User: The target is the REDY-like protein HapK from Cellvibrionales: MTTIVVLFNLKDGVDQDEYEQWARTVDIPSVRRLNGCGGFDVLRTQGLLNGSPDAPYSYVELIRVNSMDDFMAAVGAPAAQDVAAQFREFADGATFMVTESIE

The starting binder is a nanobody: QVQLVESGGGVVQPGRSLRLSCAASGFKFRGRPSGWYRQAPGKQRELVASISSDGSLTNYADSVKGRFTISRDNSKNTMYLQMNSLKPEDTAVYYCATRRAGTRTPDGNLHWGQGTQVTVSS

Where do they meet?

Expert: Mostly along target loops. CDR1 reaches the target's helical D17, CDR2 follows target T45 to G51, and CDR3 meets target N9, L10, P53 to P56 and D92. Every structure and binding outcome here is computed, not measured. Numbering runs sequentially along each chain, without an antibody scheme, and residues are the binder's unless marked as the target's.

User: For the first round, can I order S52→G + A101→V without worrying about losing binding?

Expert: Yes, binding is predicted to improve. In CDR2, G52 gives up most of serine's contact with target Q46. In CDR3, V101 keeps the backbone hydrogen bond to target L10 while adding nonpolar bulk, and S53 now rests against target R44. This round cannot separate the two substitutions, and both enter the working design.

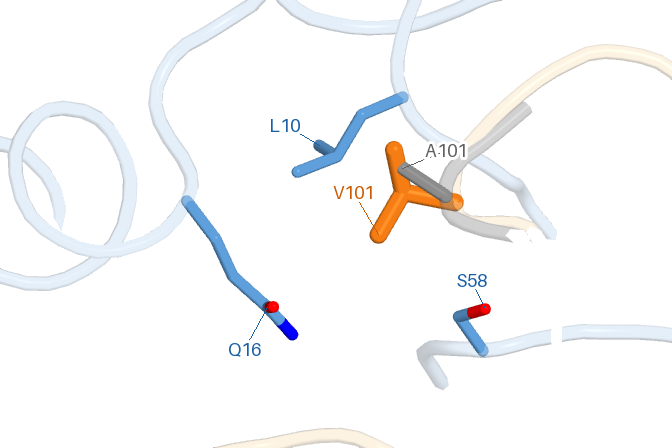
A101→V near target L10, Q16 and S58, with the old side chain gray, the new one orange and target residues blue. In every panel, a dashed line is a polar contact in that particular model; the description keeps to bonds found in a majority of the models.

User: Could S53→A cost the binder some of its grip?

Expert: No, the predicted grip stays about as before. This CDR2 serine hydrogen-bonds to target R44, T45 and Q46. Alanine loses the hydroxyl but still touches target R44 and Q46 and keeps its backbone bond to the latter, which may compensate. S53 stays.

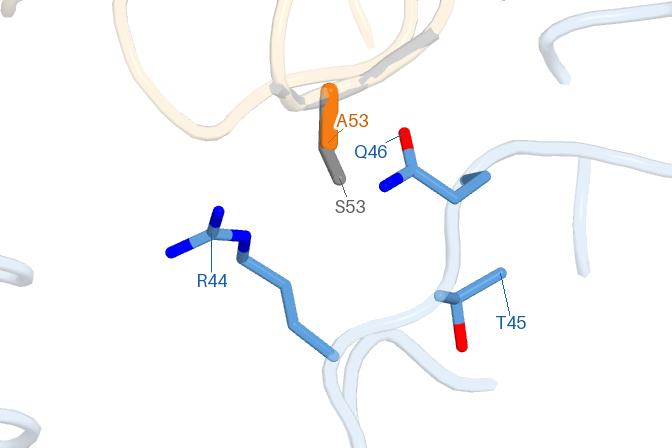
S53→A beside target R44, T45 and Q46.

User: Is binding lower or higher after G31→L?

Expert: Higher, in the prediction. Glycine at this CDR1 position offers only a backbone hydrogen bond to target Q16. Leucine keeps it and lies against target Q16 and R44, probably covering the carbon stretches of those polar side chains. V101 also gains contact with target Q16. L31 joins the working design.

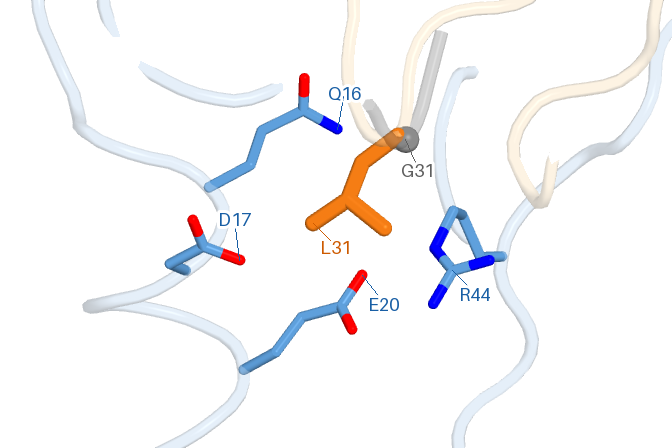
G31→L with target Q16, D17, E20 and R44.

User: With R32→S, does the binder become less sticky?

Expert: Yes, it is predicted to be less sticky. R32 in CDR1 only grazes target Q16, and serine makes no lasting contact, so direct interactions explain little. However, L31 loses its hydrogen bond to target Q16 and S53 its bond to target T45, suggesting that arginine helps position the surrounding loops. R32 stays.

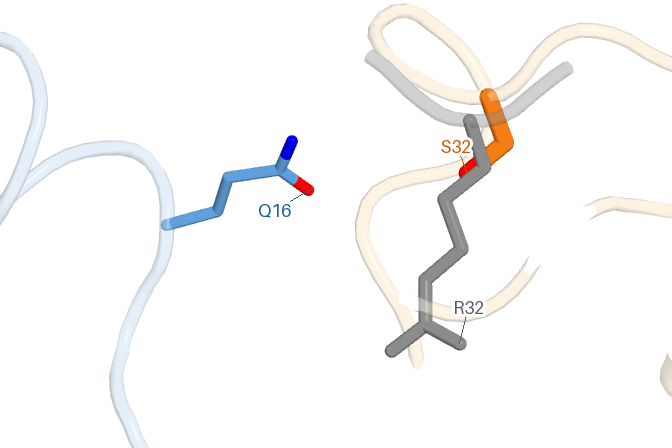
R32→S near target Q16.

User: Can I order V101→A without risking binding?

Expert: No, predicted binding drops sharply. Alanine keeps the backbone bond to target L10 and touches that residue, but loses valine's contact with target Q16. L31 and S53 also lose hydrogen bonds. This reversal isolates valine as valuable, perhaps because its branches fill space between CDR3 and the target. V101 stays.

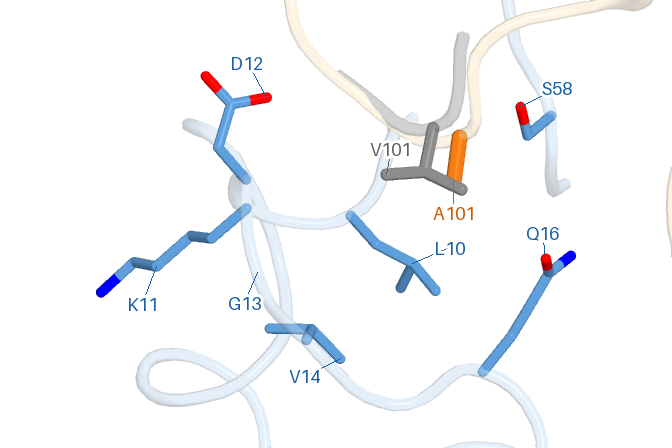
V101→A with target L10 through V14, Q16 and S58.

User: Could F29→L + T103→G loosen the grip?

Expert: No, the modelled grip tightens. Neither residue at CDR1 position 29 holds a steady contact with the target. In CDR3, G103 keeps the backbone bond to target D92 but loses threonine's side-chain bond. The contacts do not explain the gain, though either loop might settle more easily. Both substitutions are carried forward.

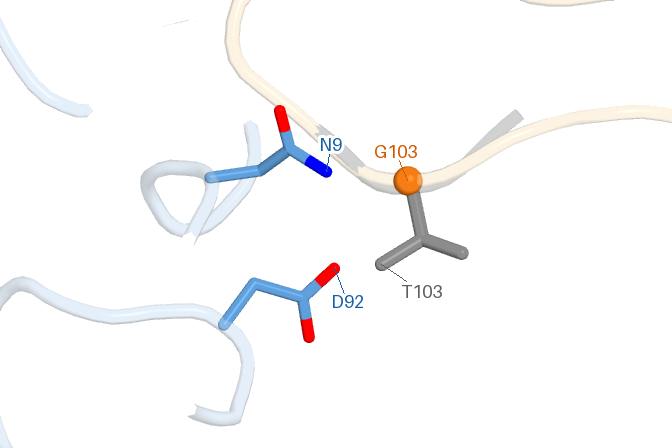
T103→G beside target N9 and D92.

User: Is binding lower or higher after V101→G + N109→R?

Expert: Lower, by prediction. In CDR3, N109 hydrogen-bonds to target D54 and A55, while arginine bonds to their backbones and adds a salt bridge to the aspartate. Glycine, however, removes valine's side-chain contacts with target L10 and Q16. That loss is a plausible cause given V101→A, but arginine's own effect is unknown. Neither is kept.

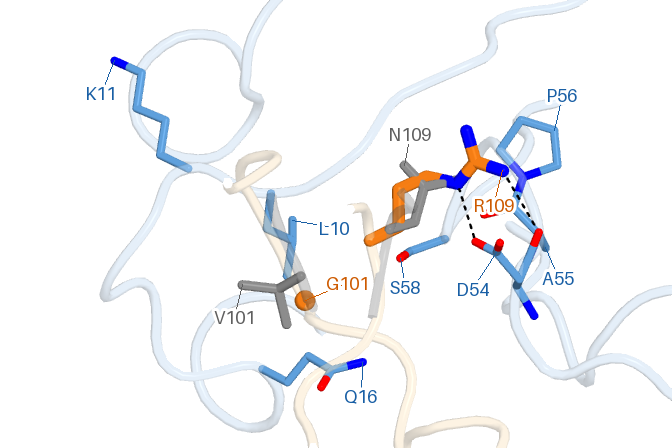
V101→G + N109→R with target L10, Q16, D54, A55 and P56.

User: Does the G52→T + D54→Y variant become less sticky?

Expert: Yes, it is expected to be less sticky. T52 leans on target Q46, but Y54 abandons aspartate's hydrogen bonds to that residue and engages target R44. L31 loses its contact with that arginine and S53 its hydrogen bond to it, so the bulkier CDR2 may displace useful interactions. The working design is unchanged.

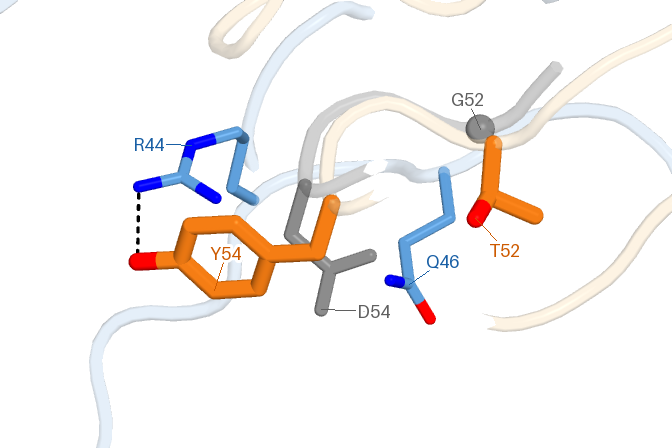
G52→T + D54→Y beside target R44 and Q46.

User: Can I order L31→T and expect to keep binding?

Expert: No, binding is predicted to drop. Threonine keeps the backbone bond and still touches target R44, but trades leucine's close fit against target Q16 for a side-chain hydrogen bond. K28 also loses its salt bridge to target D15. Polar groups already bond well with water, so the new bond may repay less than leucine's burial. L31 stays.

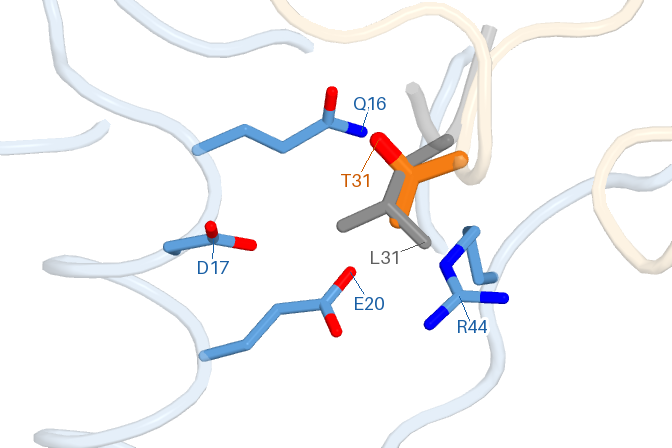
L31→T with target Q16, D17, E20 and R44.

User: Could S34→M + R100→G cost some grip?

Expert: Yes, the computed grip loosens. Position 34 in CDR1 only brushes target P53 either way, while glycine in CDR3 removes R100's salt bridge to target D12. Framework Y37 and L47 also lose contact with target P53. Either loss could matter, and neither substitution is kept.

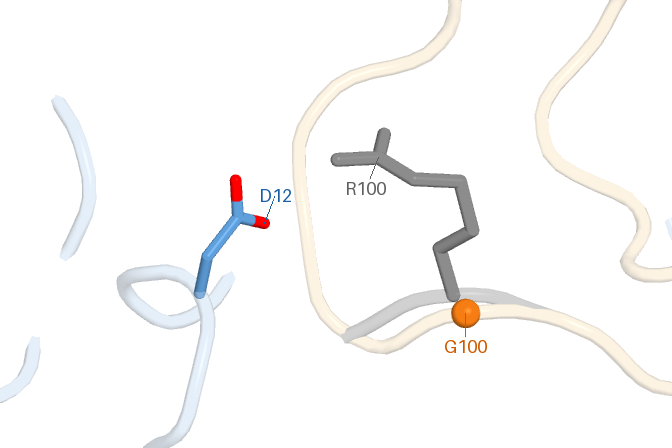
R100→G near target D12.

User: Is binding lower or higher after D54→S + V101→G?

Expert: Lower, as modelled. Serine preserves aspartate's hydrogen bonds to target Q46. Glycine keeps the backbone bond to target L10 but again loses valine's fit against target L10 and Q16, and R100's salt bridge to target D12 disappears. The missing valine is the likelier cause. The working design stands.

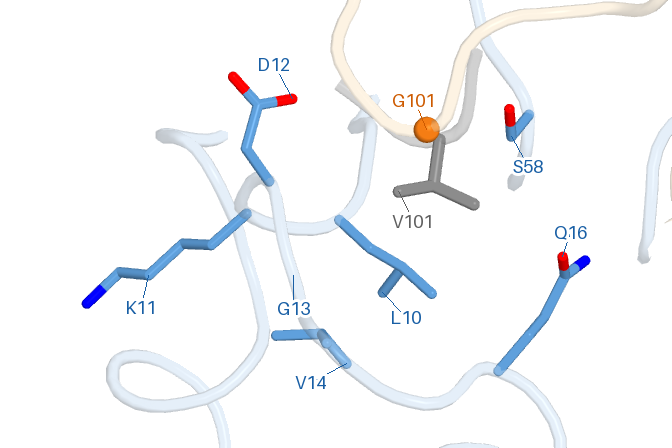
V101→G with target L10 through V14, Q16 and S58.

User: With S53→E + R99→M, is the binder less sticky?

Expert: Yes, less sticky in the prediction. E53 forms a salt bridge with target R44, but neighboring D54 loses its bonds to target Q46. In CDR3, methionine touches target T45 and S58 yet cannot replace arginine's hydrogen bonds to target N9 and the backbone of target A55 and P56. The lost bonds probably outweigh the gains, and neither substitution is kept.

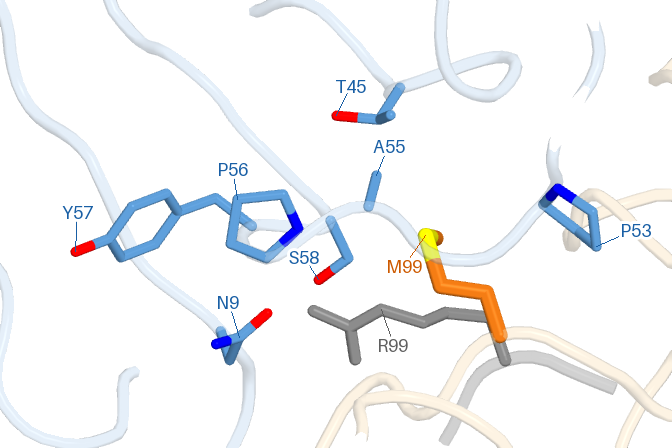
R99→M with target N9, T45, A55, P56 and S58.

User: Can I order R32→K without worrying about binding?

Expert: Yes, predicted binding holds about steady. Lysine hydrogen-bonds to target Q16, which arginine hardly reaches. Since serine fares worse, length or positive charge may be what counts here. With no clear gain, R32 stays.

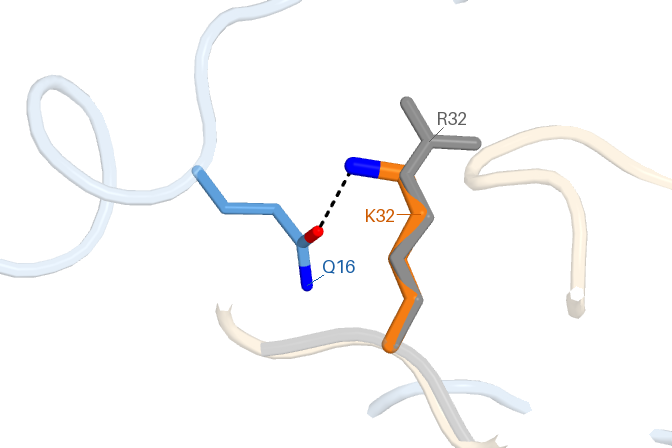
R32→K near target Q16.

User: Could L31→Q + N59→Y weaken the grip?

Expert: Yes, the predicted grip loosens. Q31 retains leucine's contacts and adds hydrogen bonds to target D17 and E20, while Y59 in CDR2 touches target N50 as well as G51. Elsewhere, K28 loses its salt bridge to target D15 and S53 its bonds to target Q46. The local gains may come at the expense of overall fit. Neither is carried forward.

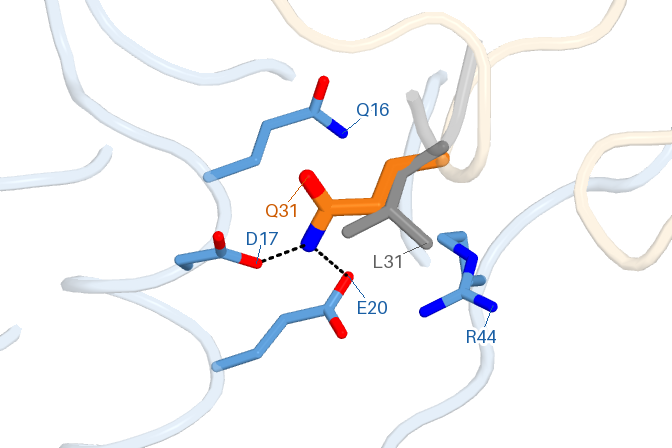
L31→Q with target Q16, D17, E20 and R44.

User: Is binding lower or higher after L31→F + R99→W?

Expert: Far lower, by prediction. No reliable bound arrangement emerges, so the new contacts cannot be described. Rigid aromatic rings may fit poorly where leucine meets target Q16 and R44 and where arginine bonds to the target backbone, but the blame cannot be divided. L31 and R99 stay.

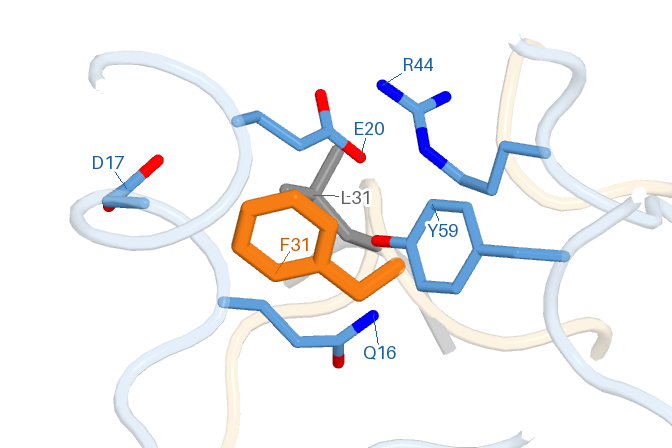
L31→F with target Q16, D17, E20, R44 and Y59.

User: Does L31→G + R99→G make the binder less sticky?

Expert: Yes, it is predicted to be much less sticky. G31 retains only the backbone bond to target Q16. G99 loses the bonds to target N9, A55 and P56 and merely skims target P53. Removing both side chains probably weakens the hold of CDR1 and CDR3 together. Neither substitution is kept.

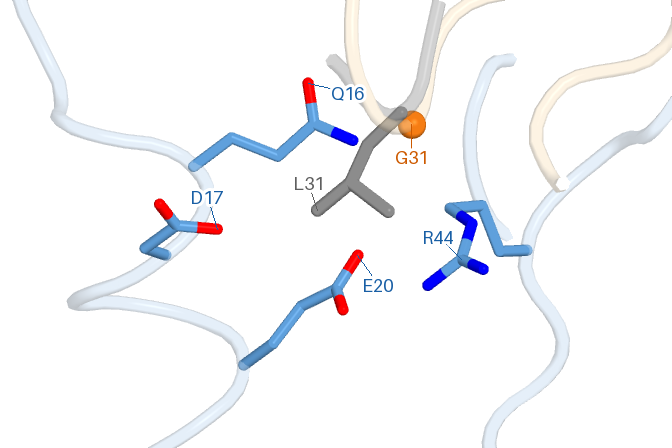
L31→G with target Q16, D17, E20 and R44.

User: Which design comes out best overall?

Expert: The working design with F29→L + G31→L + S52→G + A101→V + T103→G, which has a confidently modelled interface and is predicted to bind far better than the start. Its sequence is: QVQLVESGGGVVQPGRSLRLSCAASGFKLRLRPSGWYRQAPGKQRELVASIGSDGSLTNYADSVKGRFTISRDNSKNTMYLQMNSLKPEDTAVYYCATRRVGGRTPDGNLHWGQGTQVTVSS

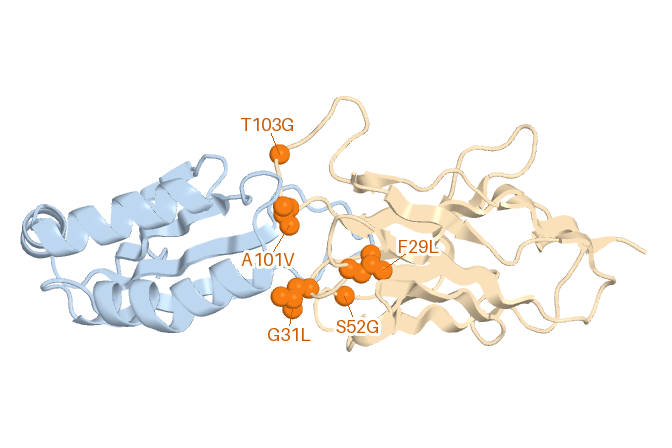
The whole final complex, with the target pale blue, the binder pale orange and side chains that differ from the start as orange spheres.

User: What does this target want from a binder?

Expert: The predictions favor moderately sized, branched nonpolar side chains at two positions: L31 against target Q16 and R44, and V101 against target L10 and Q16. Single substitutions support both. They also favor a long, positive side chain at 32, although it makes little contact.

Around these lies a polar network. R99 bonds to target N9, A55 and P56, R100 pairs with target D12, and N109 holds target D54 and A55. Evidence for keeping them comes only from paired substitutions. K28 and R30 face the acidic patch at target D15 and D17, while P33, Y37, L47 and L110 surround target P53, though none of these is varied. In CDR2, compact residues appear to suit target R44 and Q46, with serine or alanine acceptable at 53. L29, G52 and G103 arrive in favorable pairs, so their separate worth is unknown.

The predictions argue against shrinking 101 or 32, and against glycine or threonine at 31. Less certainly, they disfavor glutamine or phenylalanine at 31, replacing R99 or R100, and adding bulk to CDR2. An added hydrogen bond or salt bridge is no guarantee of better predicted binding, especially when existing contacts are lost along the way.